# Shaping a minibinder against TonB

The target is TonB from Pseudomonadaceae, a protein that relays energy to transporters in the bacterial outer membrane. The site is an exposed strand edge, together with the neighbouring sheet face and loops. The binder has 72 residues, including a strand and two helices.

Target sequence: MVSLRPTFVTPPPAPRYPNTARRRNQQGVVRVEVRLDERGQQLKLTLVRSSGVESLDQAALEAVTTWRFRPEIVDGRAVPSRVEIPIEFALTANR

Starting binder: GEEMVRVHFFPSPEDERRFRREMRRIERELRREARRRFSGEEAEEYYHRKLYEAERELFRKYMERFLLPEED

All structures here are predictions, and computation, not experiment, decides whether a change strengthens binding, weakens it or leaves it alone. Each step mutates the parent, the best design so far, and only improvements carry forward. Residues belong to the binder unless assigned to TonB.

## The N-terminal loop and first helix

Problem: What does E2R+R20A do? Glu2 hydrogen-bonds to TonB Thr92, while Arg20 forms a salt bridge with TonB Glu84 but lies near positive TonB Arg31.

Solution: Computed binding is about unchanged, and the parent stays. The variant cannot be placed reliably, so its contacts are unknown.

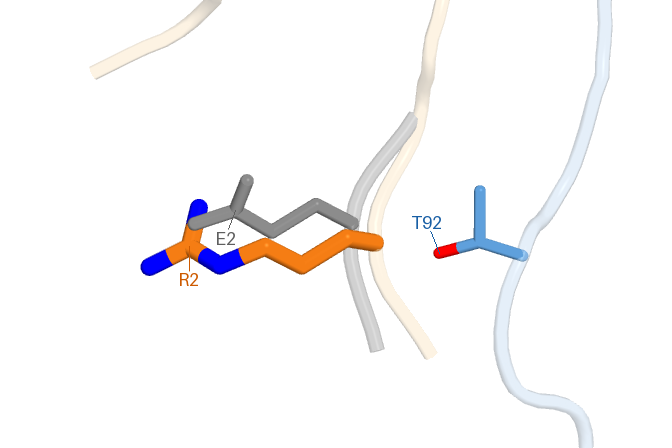
E2R beside TonB Thr92, with the old side chain gray, the new one orange and target residues blue. Each close-up shows one of several predicted models, with close polar atoms joined by dashes; the description keeps to bonds found in a majority of the models.

Problem: What about M4E+R20N? Met4 pairs its backbone with TonB Ala90, and Arg20 sits by TonB's Glu84 and Arg31.

Solution: The modelled interaction gets stronger, making this the parent. Glu4 keeps the backbone bond, and Asn20 hydrogen-bonds to TonB Arg31. Replacing repulsion with a polar contact may help, though neither mutation is tested alone.

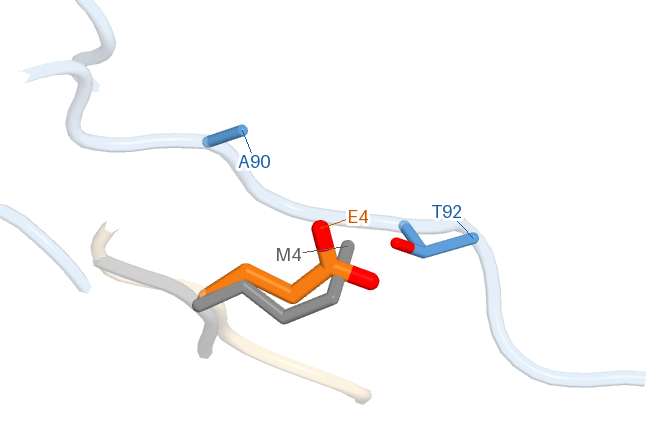
M4E with TonB Ala90 and Thr92.

## The strand edge and sheet face

Problem: How does F10M+E16M+Y52I fare? Phe10 rests on TonB Pro86, and Glu16 lies near TonB Glu84. Tyr52 covers TonB's Gly28 and Val29 and hydrogen-bonds to its Gln27 and Glu88.

Solution: Computed binding drops sharply, leaving no dependable pose. Isoleucine lacks tyrosine's ring and hydroxyl, one plausible cause.

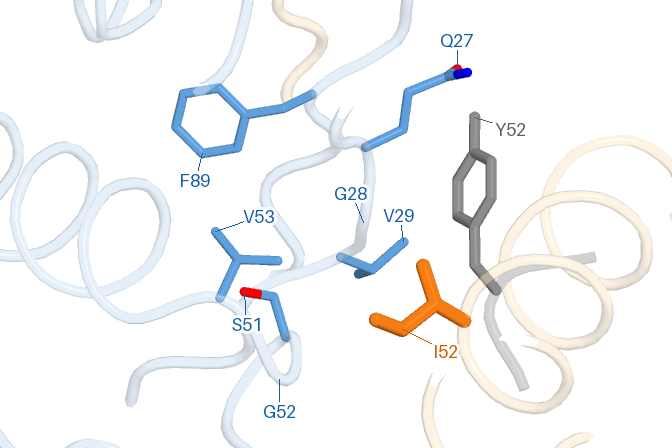
Y52I with TonB Gln27, Gly28 and Val29.

Problem: What follows from H8W+E27R? His8 hydrogen-bonds to TonB's Pro86 and Glu88, and Glu27 forms a salt bridge with TonB Arg49.

Solution: The modelled interaction gets weaker. Trp8 preserves histidine's contacts, but Arg27 sits near TonB's Arg31 and Arg49, suggesting charge repulsion.

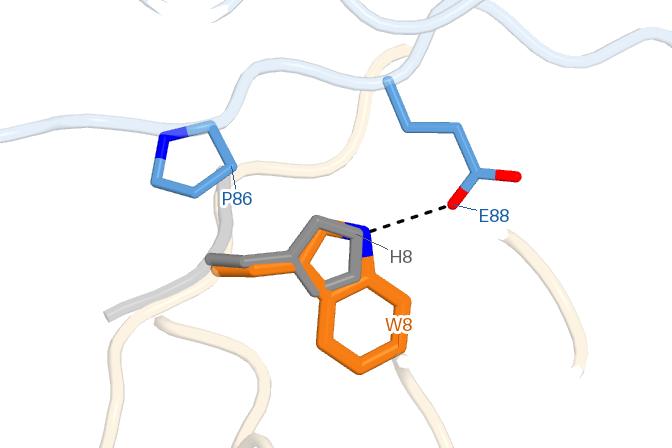
H8W with TonB Pro86 and Glu88.

Problem: Where does E2N+F9V+P11Y lead? Glu2 bonds to TonB Thr92, Phe9 lies against TonB's Pro6 and Phe8, and Pro11 has no lasting contact.

Solution: Computed binding goes down. Asn2 keeps the backbone bond, Val9 meets TonB Arg5 instead, and Tyr11 only grazes TonB Leu4. Losing Phe9's aromatic packing may contribute.

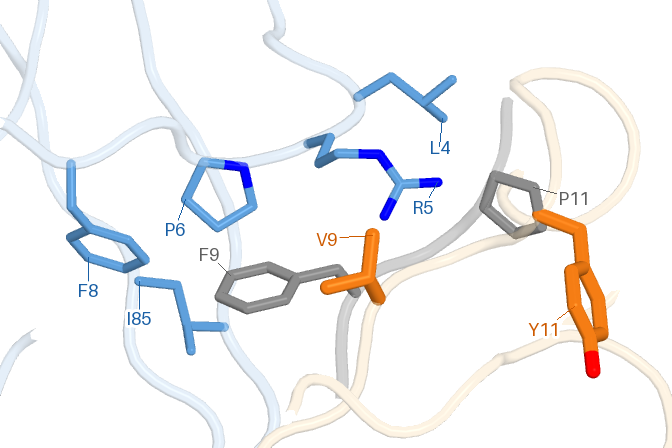
F9V+P11Y with TonB Leu4, Arg5, Pro6 and Phe8.

Problem: What happens with G1H+V5N+Y52R? Gly1 brushes TonB's Thr92 and Asn94, Val5 nestles against TonB's Pro15, Tyr17 and Phe89, and Tyr52 covers TonB Gln27 through Val29.

Solution: The modelled interaction becomes much weaker, with no trustworthy pose. Putting strongly polar side chains at two packing positions is a likely cost.

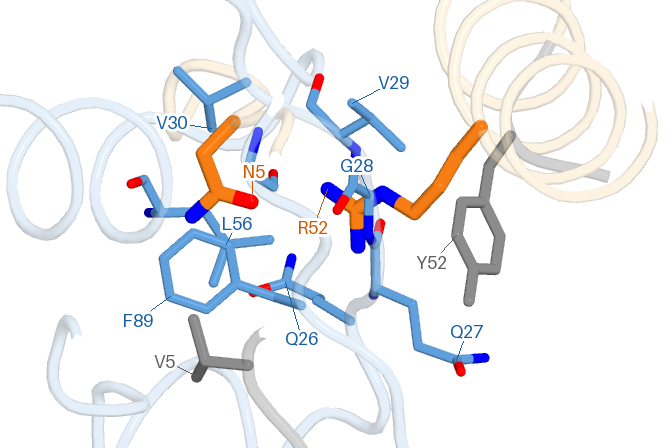
Y52R+V5N in an overlay, with TonB Gln27, Val29 and Phe89.

Problem: What is the effect of N20R+E27R+H48F? Asn20 and Glu27 engage TonB's Arg31 and Arg49 respectively. His48 touches TonB Gly52 and bonds to the backbone of TonB Ser51.

Solution: Computed binding falls steeply. The pose is uncertain, but two added arginines would probably repel TonB's own pair.

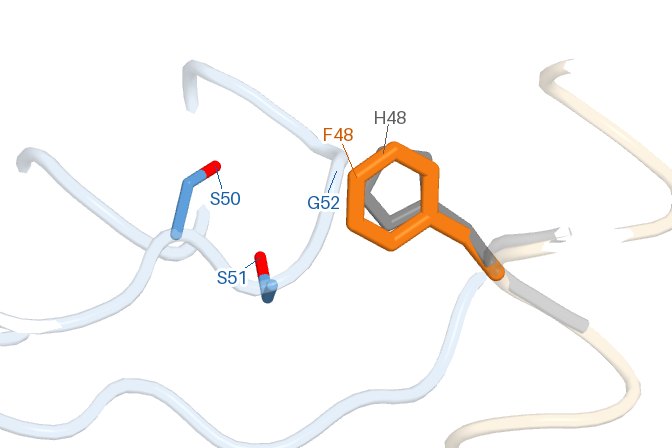
H48F with TonB Ser50, Ser51 and Gly52.

Problem: How does F10Y+P13T+E55D compare? Phe10 touches TonB Pro86, Pro13 has no steady partner, and Glu55 touches TonB's Val29 and bridges to its Arg31 and Arg49.

Solution: This step weakens the modelled interaction. Tyr10 adds a hydrogen bond to TonB Arg31, and Thr13 stays unengaged. Asp55 loses the bridge to TonB Arg49, perhaps because aspartate is too short.

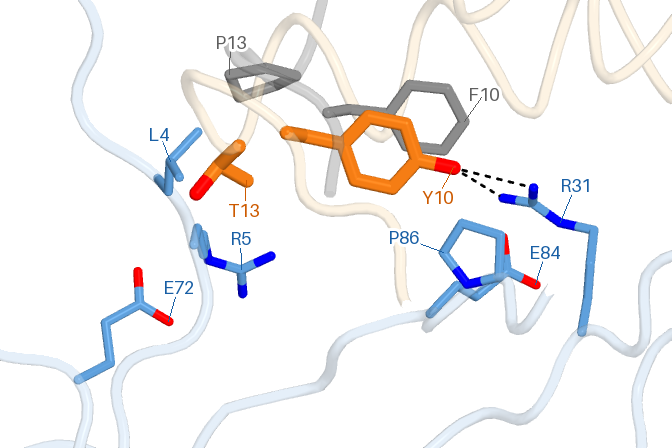
F10Y+P13T with TonB Leu4, Arg31 and Pro86.

## The binder's strand and its flanks

Problem: What comes of E2L+E3M+H48R? Glu2 bonds to TonB Thr92, Glu3 touches TonB's Tyr17 and bridges to its Arg22, and His48 meets TonB's Ser51 and Gly52.

Solution: Computed binding declines. Leu2 retains the backbone bond, Met3 packs without a salt bridge, and Arg48 loses TonB Ser51. Either polar loss could matter.

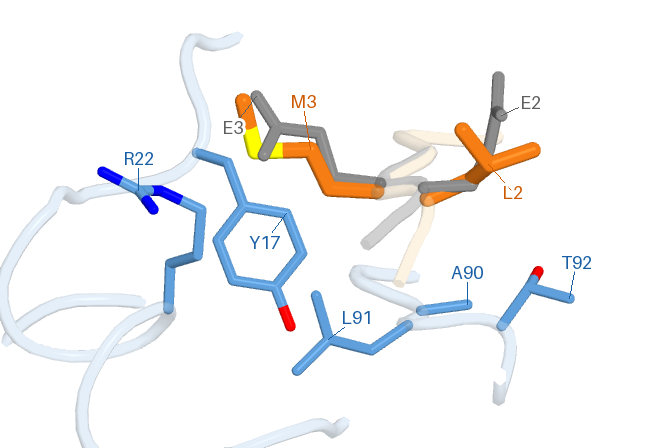
E3M+E2L with TonB Tyr17, Arg22 and Thr92.

Problem: And E3K+R6M? Glu3 forms a salt bridge with TonB Arg22, as Arg6 does with TonB Glu88.

Solution: The modelled interaction weakens. Both new residues still touch those partners, but both salt bridges vanish, suggesting that charge matching matters.

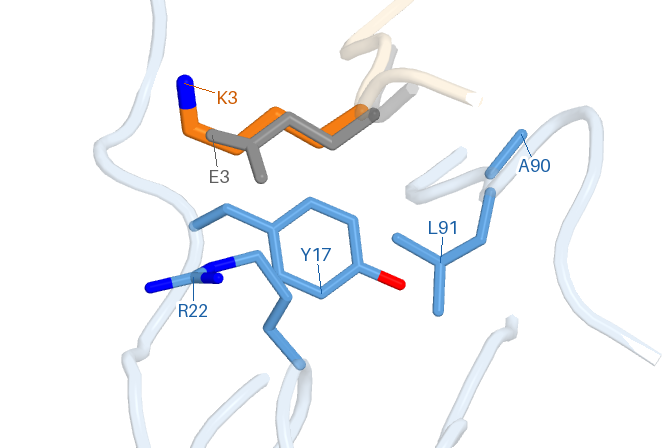
E3K with TonB Tyr17 and Arg22.

Problem: What does E3D+V5R+E16M change? Glu3 pairs with TonB Arg22, Val5 sits against TonB's Pro15, Tyr17 and Phe89, and Glu16 neighbours TonB Glu84.

Solution: Computed binding goes far down, and no reliable pose emerges. A long, charged arginine probably suits valine's hydrophobic patch poorly.

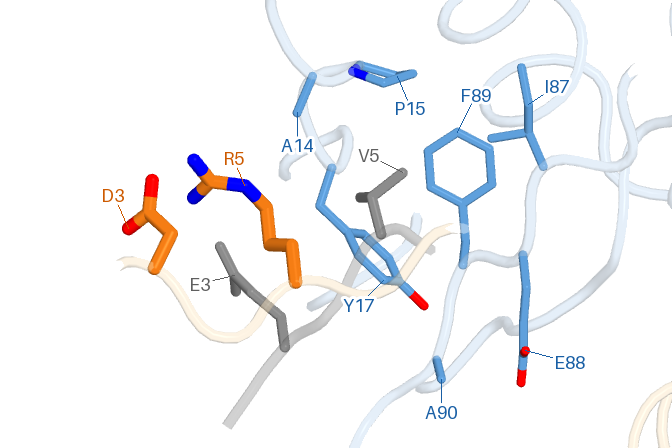
V5R+E3D in an overlay, with TonB Pro15, Tyr17 and Phe89.

Problem: How about E3V+V7I+Y52H? Glu3 bridges to TonB Arg22, Val7 leans on TonB Trp67, and Tyr52 bonds to TonB's Gln27 and Glu88.

Solution: The modelled interaction is far weaker, and its geometry unclear. Histidine may not reach tyrosine's partners, though the other mutations could also be responsible.

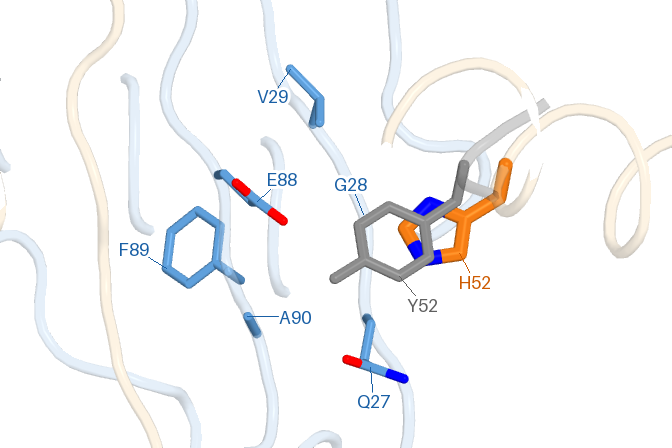
Y52H with TonB Gln27, Val29 and Glu88.

Problem: What results from E3K+S12H+R56L? Glu3 pairs with TonB Arg22 and Arg56 with TonB Glu88, while Ser12 lacks a regular partner.

Solution: There is a large fall in computed binding. Without a credible pose, losing both salt bridges is only a likely explanation.

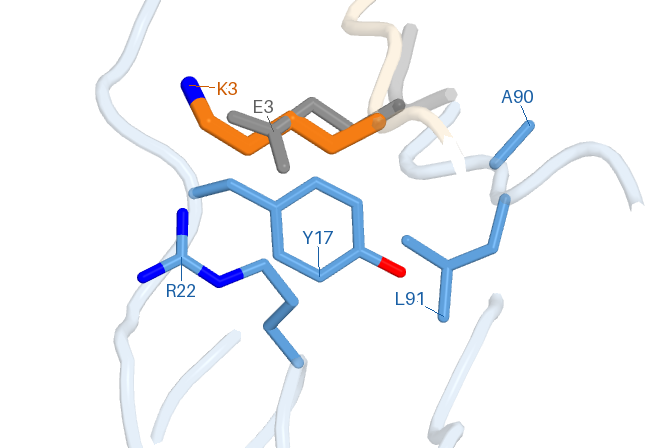
E3K with TonB Tyr17, Arg22 and Leu91.

Problem: Where does E3R+V5I+H48R land? Glu3 bridges to TonB Arg22, Val5 occupies the patch around TonB Phe89, and His48 bonds to TonB Ser51.

Solution: The modelled interaction weakens greatly, and the binder's placement is unresolved. Charge reversal, crowding at position 5 or losing the ring at 48 could each contribute.

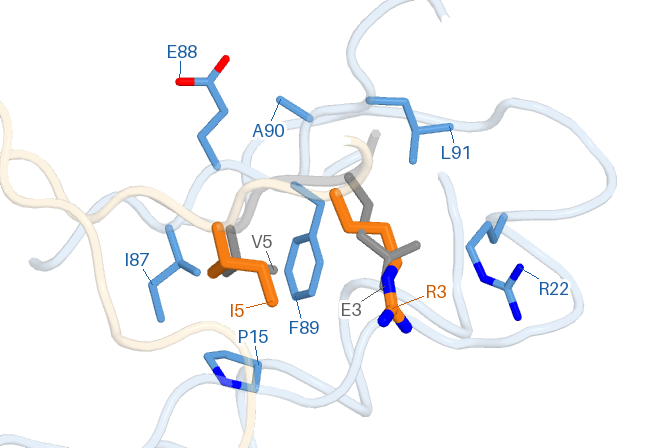
V5I+E3R with TonB Pro15, Arg22 and Phe89.

## The helices and TonB's loops

Problem: What does E16D+L51H bring? Glu16 lies near TonB Glu84, and Leu51 rests against TonB Arg49.

Solution: Computed binding plunges, with no firm pose to inspect. Histidine may be a poor substitute for leucine's nonpolar packing, and shortening Glu16 may also hurt.

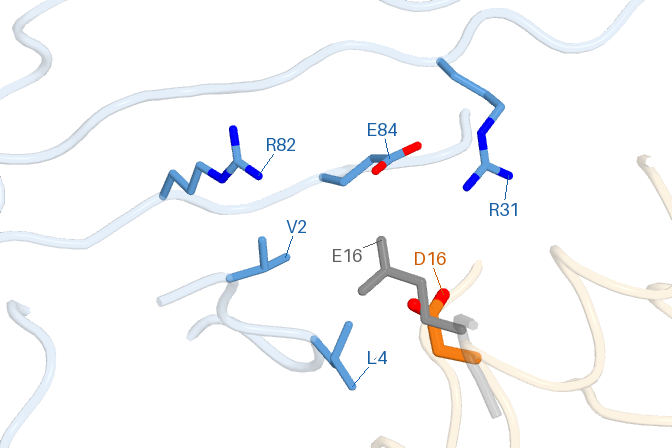
E16D with TonB Leu4, Arg31 and Glu84.

Problem: How does E2L+P13E+H48Y turn out? Glu2 bonds to TonB Thr92, Pro13 has no steady partner, and His48 meets TonB's Ser51 and Gly52.

Solution: The modelled interaction gets much stronger, and these mutations are kept. Leu2 stays on TonB Thr92, Tyr48 covers TonB's Ser51 and Gly52, and Glu13 touches TonB Arg5 despite nearby TonB Glu72. Pro11 now reaches TonB Leu4, and Glu16 lies against TonB's Val83 and Glu84. A closer fit around TonB's N-terminal segment may explain the gain, but no single mutation can be credited.

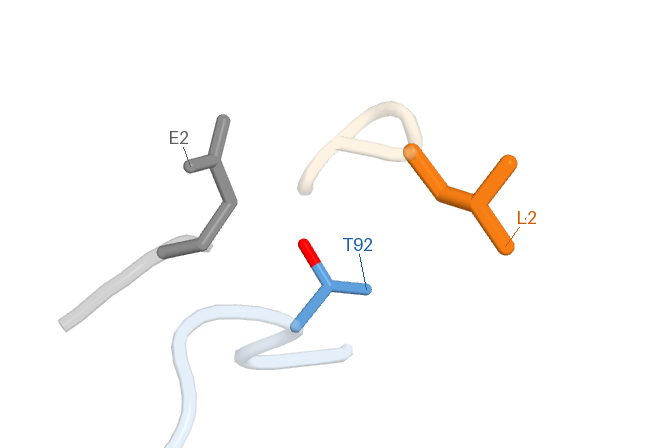
E2L in an overlay, with TonB Thr92.

## What TonB wants from a binder

The best design carries E2L+M4E+P13E+R20N+H48Y. Its predicted binding is far stronger than the starting binder's, and its interface is modelled with confidence.

Final binder: GLEEVRVHFFPSEEDERRFNREMRRIERELRREARRRFSGEEAEEYYYRKLYEAERELFRKYMERFLLPEED

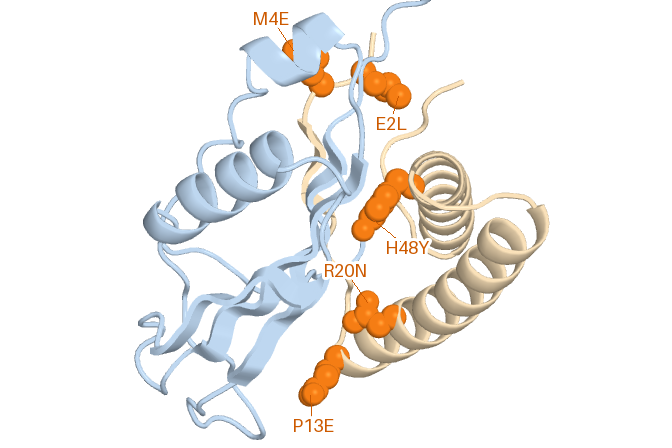
The final complex, with TonB pale blue, the binder pale orange and side chains that differ from the start as orange spheres.

Because mutations always come in groups, preferences at single positions remain inferences. The predictions favor backbone pairing from binder positions 4, 6 and 8 to TonB's Ala90, Glu88 and Pro86. Small hydrophobic Val5 and Val7 and aromatic Phe9 and Phe10 supply packing alongside it.

On the helices, they favor tyrosine at 52, nonpolar leucine at 51 and neutral, polar asparagine at 20. Tyr48 and Glu13 do well in combination with Leu2. Charges are best kept complementary, with Glu27 and Glu55 facing TonB's Arg31 and Arg49 patch, Glu16 meeting TonB Arg5, and Arg6 and Arg56 meeting TonB Glu88.

The predictions disfavor arginine at 27 or 48, polar or larger residues at 5, shortening Glu55 and replacing Tyr52. Every variant that replaces Glu3 also loses computed binding, although the final contacts do not explain why.